Nanobody substitutions against an integration host factor-like protein

The target is an integration host factor-like helix-two turn-helix domain-containing protein from Actinomycetota.

Target sequence, possibly a single domain: MAVPVLTNEQRIAASAKAVEVRIKRAALRRQLKESQISFNDVLAVAESDDIVSGMRVVTILESLPGIGKVKAATLMETCEIAFSRRMKGLGTTQAQKLRIALNGRAS

Starting nanobody, numbered sequentially along the chain: EVQLVESGGGLVQPGRSLTLSCAASGFTVSDYNMGWYRQAPGKQRELVAAIIGIFTNYADSVKGRFTISRDNAKNSIYLQMNSLRPEDTALYYCAARRPQGGEPDYWGQGTQVTVSS

Computed backbone of the complex, before any changes:
């Protein structure tokens, strides 16, 4: 019985995917910092984009303008979201708590 | 003054392709989340495709067939529609939404796409 071995084409595709993931996540964090994409937009994109759905919620929050590590951790605690939670695992109620907390601090 | 002007609609046979264009004036398309929506008779308006920052988002019914793009130099967005089906028949709208907003701030008048034998 033989263990499956990746073809050269499969290995190249996996490496290219890893590069794509790093580039897209870095670009997303920059756009969040620069207010070119909103938290609500990230929630919508995460429903259909596996790169975004795999990002940690705290990383998204830390990328928002005016929200550093301390504020992001506080938001996670206040909204009862585990620190390691990824976007794909964020429940509807938890997402709504975050939306309210982020909107309530704007103005 | 803000304007969104769609063009490129028409009557086409199933399996054929069309390219829709949307020219924007009064704002810069790269500052907005630009999108295409459609509304068939008797149905609610639905999102077809959107550019959200560096991401594109598509309705499941059009994935793999439609491609949204943006040309910043022409301040325009496009929708390449391939492998058209009768169920793609609708009035197609260009729309612009601010990143922090919920609903589009600006809408075009729409361009009709009819897919029929």
């Amino acid at each position: 019985m033989a263990v499956p071995v990746l073809t050269n084409e499969q290995r190249i595709a996996a490496s290219a995917k890893a590069v794509e993931v790093r580039i897209k996540r870095a670009a997303l964090r920059r756009q969040l910092k620069e207010s070119q994409i909103s938290f609500n937009d990230v929630l919508a994109v995460a429903e259909s984009d596996d790169i975004v759905s795999g990002m940690r919620v705290v990383t998204i929050l830390e990328s928002l303008p005016g929200i550093g590590k301390v504020k992001a951790a506080t938001l996670m605690e206040t909204c009862e979201i585990a620190f390691s939670r990824r976007m794909k695992g964020l429940g509807t109620t938890q997402a709504q708590k975050l939306r309210i907390a982020l909107n309530g601090r704007a103005s | 003054e803000v304007q969104l002007v769609e063009s490129g609609g028409g009557l086409v046979q199933p399996g054929r392709s069309l390219t829709l264009s949307c020219a924007a004036s009064g704002f810069t398309v790269s500052d907005y989340n630009m999108g295409w929506y459609r509304q068939a008779p008797g149905k609610q308006r639905e999102l077809v495709a959107a550019i959200i920052g560096i991401f594109t988002n598509y309705a499941d019914s059009v994935k793999g067939r439609f491609t949204i793009s943006r040309d910043n130099a022409k301040n325009s967005i496009y929708l390449q529609m391939n492998s058209l089906r009768p169920e793609d028949t609708a009035l197609y709208y260009c729309a612009a939404r601010r990143p922090q907003g919920g609903e589009p701030d600006y809408w075009g008048q729409g361009t009709q796409v009819t897919v029929s034998s």

All structures and changes in binding described here are computed predictions, with no measurement behind them.

1. What does P99W, in CDR3, do to the starting design? Result: The mutant ranks worse. Binder P99 rests against target Q36 and I37, and its backbone hydrogen bonds to target S38. Tryptophan may be too bulky beside this target loop, but the mutant has no reliable pose to show it. The starting design remains the incumbent.

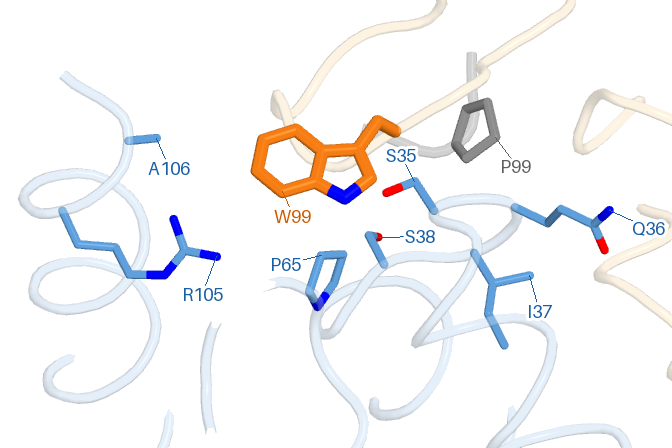
P99W near target Q36, I37 and S38, with the old side chain gray, the new one orange and target residues blue. Each close-up shows one of several predicted models, with close polar atoms joined by dashes; the text follows the consensus of the predictions, so the two can differ.

2. How does G53P in CDR2 fare with R98E and P99R in CDR3? Result: The combination is expected to hurt. In the incumbent, G53 grazes target Q31, R98 has no lasting contact, and P99 lies against the target loop. The new contacts are uncertain, and no one substitution can be blamed.

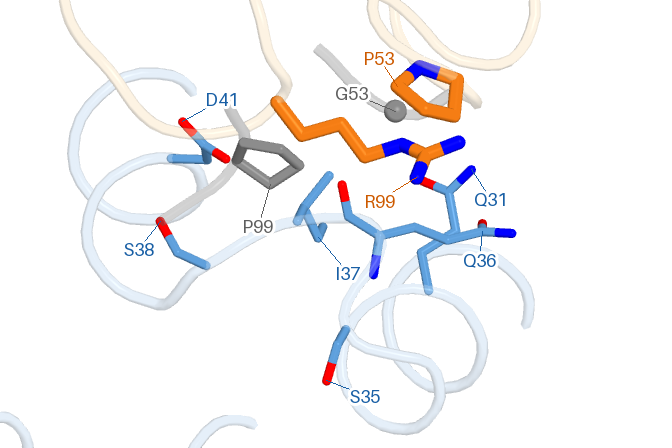
P99R and G53P with target Q31, Q36, I37 and S38.

3. What follows from F55V in CDR2? Result: It is predicted to destabilize the complex. Binder F55 covers a largely hydrophobic patch of target L28, I37, V45 and V52, along with K24 and D49. Valine probably reaches too little of this surface, although its placement is unresolved.

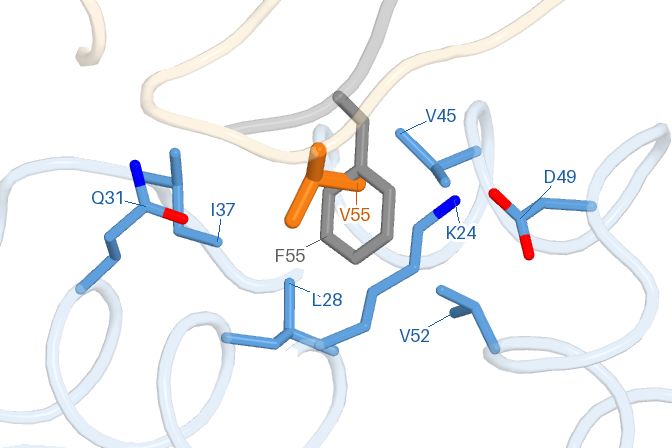
F55V with target K24, L28, I37, V45, D49 and V52.

4. What if CDR3 takes P99Y, Q100G and P104A together? Result: This mutant is inferior by the score. Of the replaced binder residues, P99 is the most engaged, while Q100 only brushes target S35, I37 and S38, and P104 has no consistent partner. Without a dependable structure, the cause stays open.

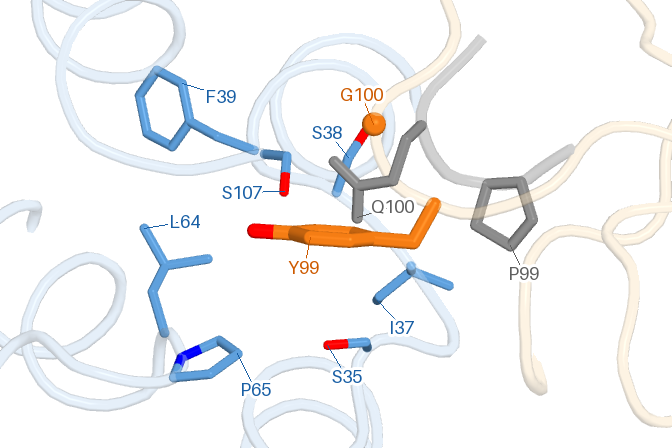
P99Y and Q100G with target S35, I37 and S38.

5. How do N33I, I52V and P99Y, spanning all three CDRs, compare with the incumbent? Result: They rank worse. Binder N33 hydrogen bonds to target D41, which an isoleucine side chain cannot do, and binder I52 sits against target I37, D41 and V45. Disturbing these contacts or those of P99 could matter, but the model cannot place the mutant reliably.

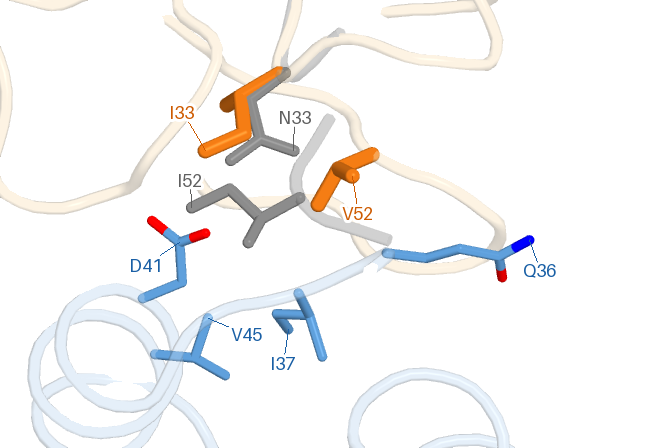
I52V and N33I, overlaid on the incumbent's pose, with target Q36, I37, D41 and V45.

6. What is the effect of Q100Y alone? Result: The substitution is expected to hurt. Binder Q100 only skims target S35, I37 and S38. A rigid ring may suit that loop less well than a flexible side chain, though no trustworthy pose supports this.

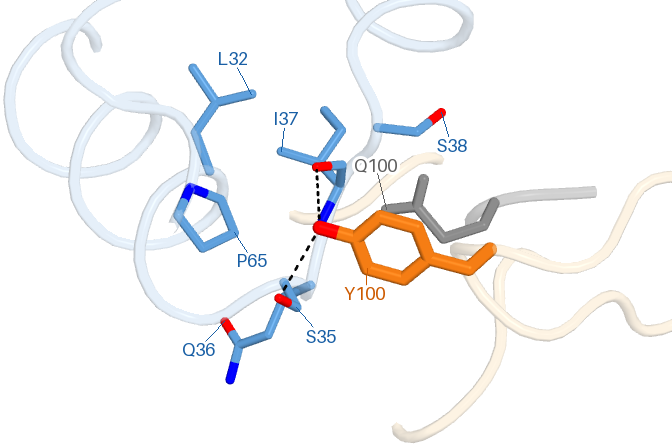
Q100Y beside target S35, Q36, I37 and S38.

7. Where does a mutant with I52L, G53N and Q100F rank? Result: It ranks worse. It reshapes the binder side chain lying on target I37, D41 and V45, and enlarges two lightly engaged residues. The ring at position 100 echoes the previous mutant, but its share is unknown and the binding geometry uncertain.

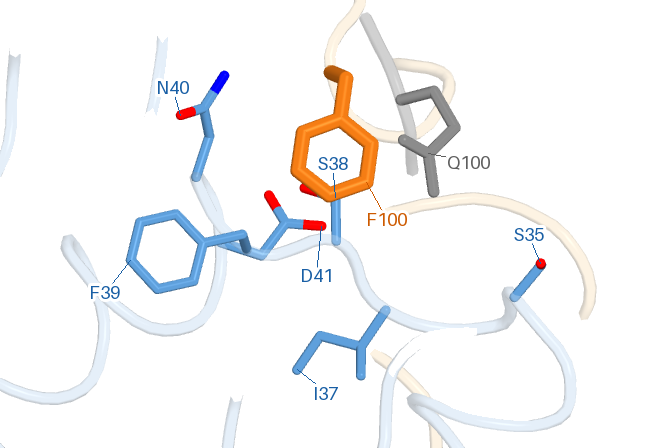
Q100F, overlaid on the incumbent's pose, with target S35, I37 and S38.

8. What does P99R do by itself? Result: It is predicted to destabilize the complex. No clear arrangement replaces proline's fit against target Q36 and I37. Since arginine and tryptophan both lose here despite their different chemistry, size is a plausible common cause.

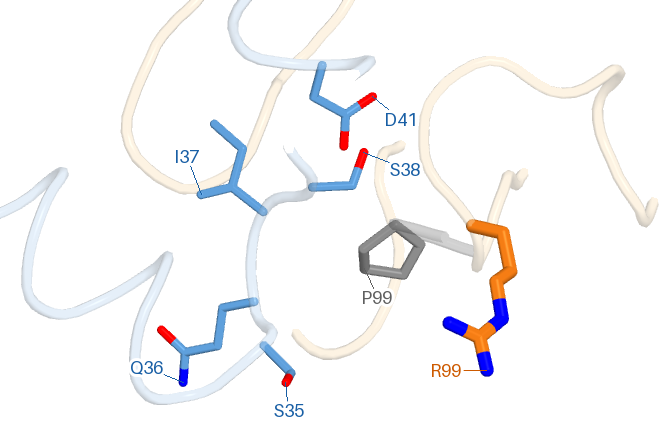
P99R, overlaid on the incumbent's pose, with target Q36, I37 and S38.

9. How does N33S in CDR1 compare? Result: It ranks about level, and the incumbent stays. The hydrogen bond from binder N33 to target D41 gives way to a glancing contact from the shorter serine. That bond therefore seems to contribute little in this design.

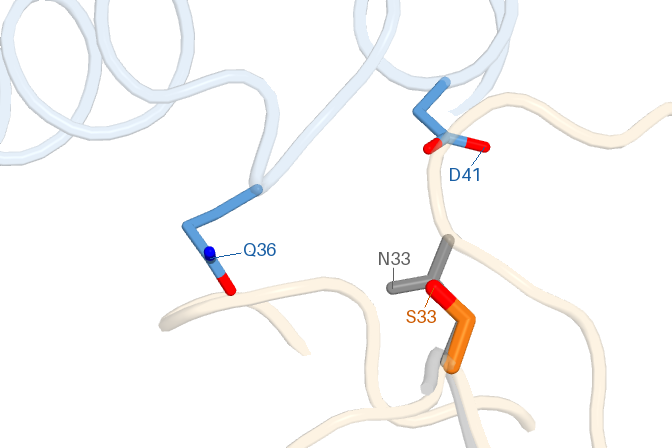
N33S with target Q36 and D41.

10. What happens with G53Q in CDR2? Result: The mutant ranks better and becomes the incumbent. Where glycine hardly reaches target Q31, glutamine lies against both Q31 and Q36, a polar side chain among polar neighbors. Elsewhere, binder N57 meets target A44, the backbone of binder Y58 hydrogen bonds to target S48, and binder K63 bonds to the target E47 backbone. Binder I54 loses target K24, A27 and Q31, so the gain may reflect a wider rearrangement.

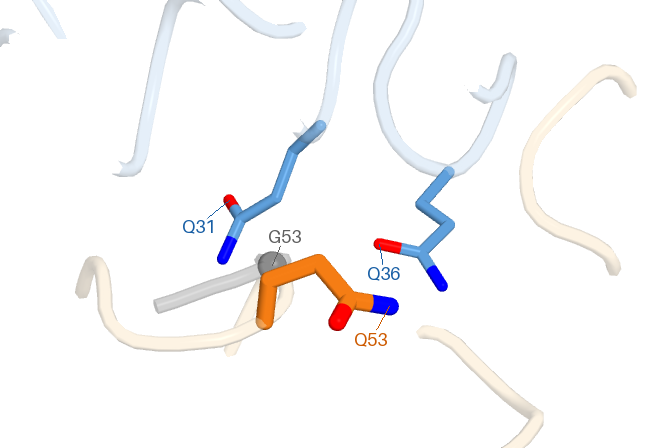
G53Q with target Q31 and Q36.

11. With Q53 in place, what does F55L do? Result: It is far superior by the score and is carried forward. In the incumbent, F55 touches target K24, L28, V45 and V52. Leucine keeps L28 and V45 and trades the others for I37 and V42, making its partners entirely hydrophobic. Binder Q53 gains target I37 and binder I54 gains target L28 and Q31, while binder N57 and Y58 give up contacts at target A44 and S48. Leucine seems to fit more snugly than the ring while reaching farther than valine.

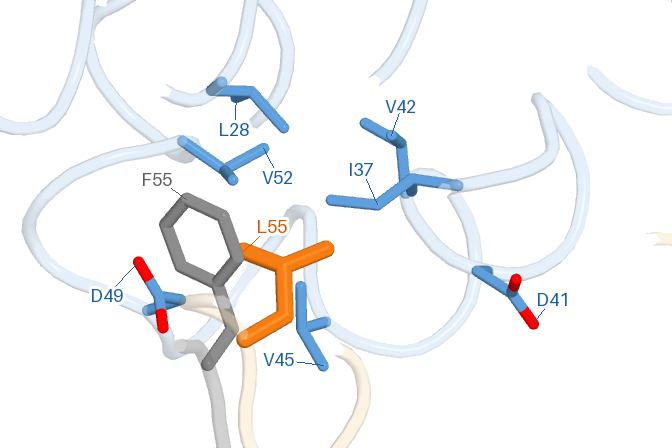
F55L with target L28, I37, V42, V45 and V52.

12. What comes of T56I in CDR2 with P99G and Q100G in CDR3? Result: The set is expected to help, and all three enter the incumbent. Binder position 56 stays marginal near target V45, and G99 only grazes target S35 and Q36, where proline rested on Q36. Binder Q100 had touched target S35 and S38 and bonded to the S35 backbone; G100 instead makes backbone-to-backbone hydrogen bonds with S35 and Q36. Binder N33 also gains a bond to the target Q36 backbone. Glycine's flexibility may let the main chains pair, but no substitution is tested alone.

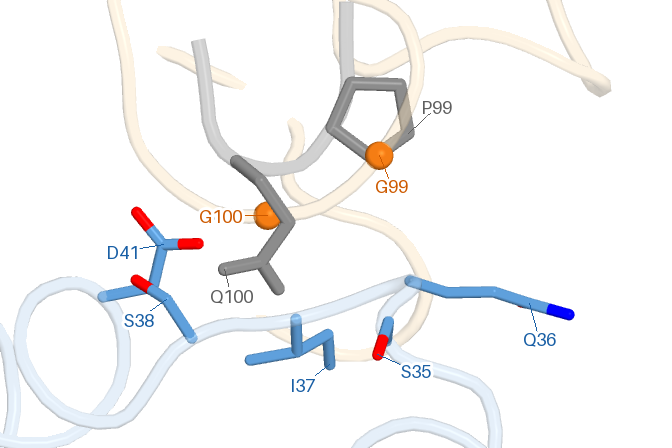
Q100G and P99G with target S35, Q36, I37 and S38.

13. How do N33V, I54T and G101S fare together? Result: They rank far worse, with no credible pose. Valine cannot make the side-chain bond from binder N33 to target Q36. Threonine offers less hydrophobic surface than binder I54, which lies on target L28 and Q31, and serine may restrict the binder G101 backbone that bonds to target S38. Any of these could contribute.

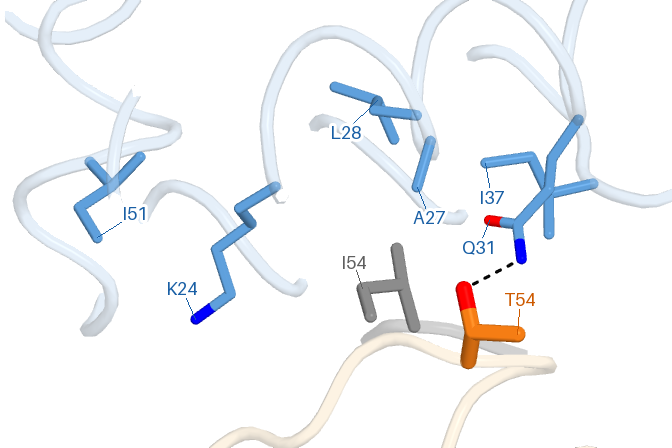
I54T with target K24, A27, L28 and Q31.

14. What is the effect of L55W? Result: It is predicted to destabilize the complex greatly. Tryptophan retains target L28 and V45, reaches K24, D49 and V52, and hydrogen bonds to Q31, but loses leucine's contacts with I37 and V42. Binder I54 parts from target L28 and Q31. Binder N57 gains target A44, while binder D60 approaches the like-charged target E47. The large ring apparently spreads across the surface at the expense of a close fit.

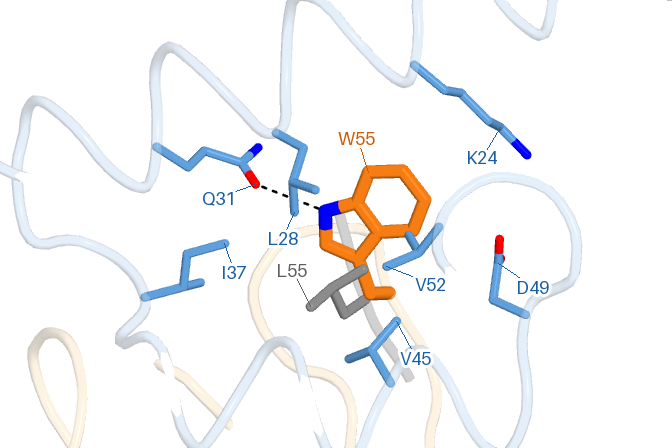
L55W with target K24, L28, Q31, I37, V45, D49 and V52.

15. What if I52T, I54F and R97D are combined? Result: The mutant is far inferior by the score. Binder R97 forms a salt bridge with target D41, so aspartate would replace attraction with likely repulsion. The other substitutions alter binder I52, against target I37 and D41, and binder I54, against target L28 and Q31. The new interface is unresolved and the effects cannot be separated.

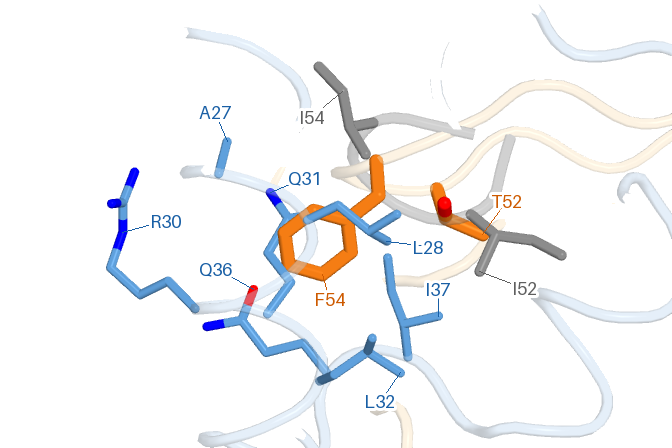
I54F and I52T, overlaid on the incumbent's pose, with target L28, Q31 and I37.

16. How does the incumbent respond to L55E, I56V and G99N? Result: These substitutions are expected to hurt severely. Binder I56 and G99 make only faint contacts, whereas L55 sits among target L28, I37, V42 and V45. Putting a charge there is the likeliest cost, though it is not isolated and the mutant's placement is doubtful.

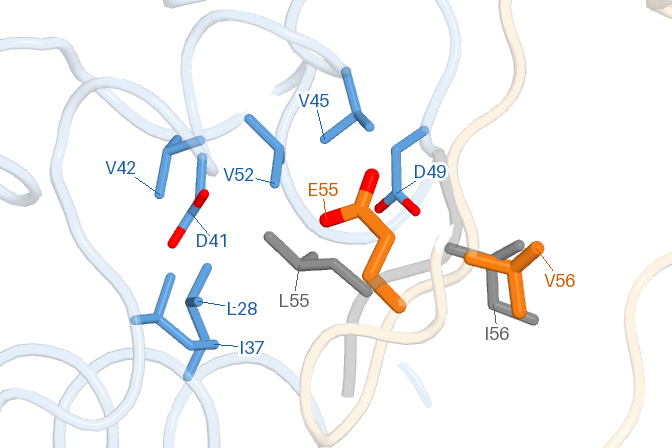
L55E and I56V, overlaid on the incumbent's pose, with target L28, I37, V42 and V45.

17. What does G100T change? Result: The mutant ranks far worse. Threonine presses against target Q36, I37 and S38, but glycine's backbone bonds to S35 and Q36 disappear, as does the bond from binder N33 to target Q36. Side-chain packing seems a poor exchange for these hydrogen bonds.

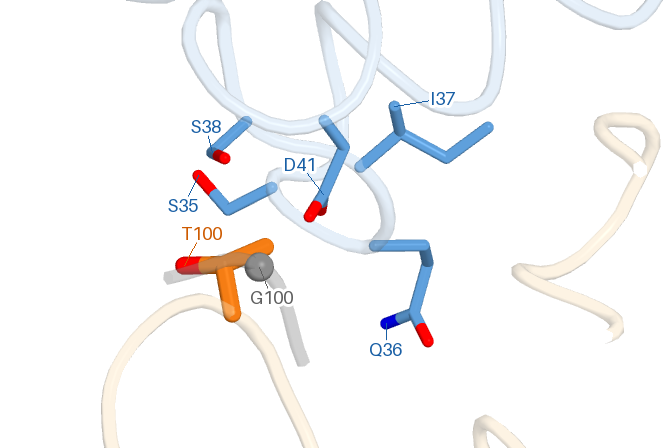
G100T with target S35, Q36, I37 and S38.

18. How does N33Y fare? Result: It is predicted to destabilize the complex strongly. Binder N33 hydrogen bonds to the target Q36 backbone, and tyrosine is probably too large to take its place. That fits the earlier tolerance of serine, although the tyrosine's contacts cannot be determined.

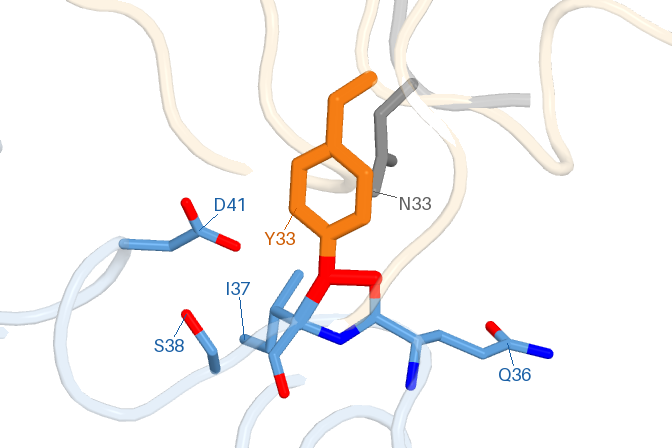
N33Y with target Q36, I37, S38 and D41.

The best design overall carries G53Q, F55L, T56I, P99G and Q100G, and ranks far better than the start.

Its sequence is: EVQLVESGGGLVQPGRSLTLSCAASGFTVSDYNMGWYRQAPGKQRELVAAIIQILINYADSVKGRFTISRDNAKNSIYLQMNSLRPEDTALYYCAARRGGGGEPDYWGQGTQVTVSS

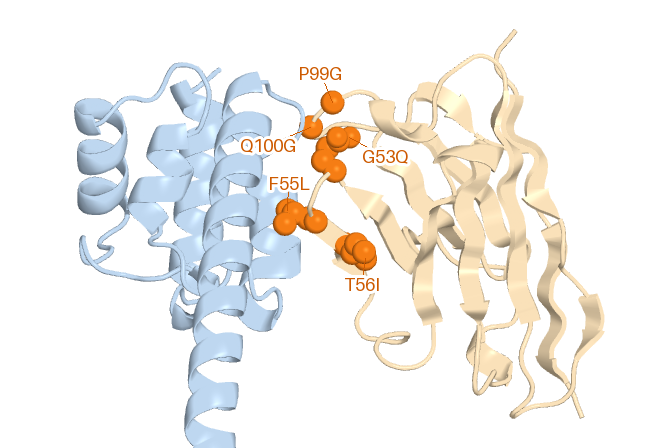
The whole final complex, with the target pale blue, the binder pale orange and side chains that differ from the start as orange spheres.

Against this target, the predictions favor a CDR2 that fits the hydrophobic patch closely. The clearest preference is leucine at binder position 55, against target L28, I37, V42 and V45. Around it, binder I52 and I54 supply aliphatic packing, binder N57 touches target V45, and glutamine at binder position 53 reaches target Q31, Q36 and I37.

Along the target loop from S35 to S38, they favor small residues and backbone hydrogen bonds. Glycines occupy binder positions 99 to 101, with G100 bonding to target S35 and Q36 and G101 to target S38. A small polar side chain suits binder position 33. Binder R97 pairs its positive charge with target D41, though its contribution is never tested alone.

The predictions argue against valine or aromatic rings at binder position 55, and probably a charge there too. They also disfavor bulky residues at positions 33 and 99, and side chains at position 100 that would keep the two backbones apart.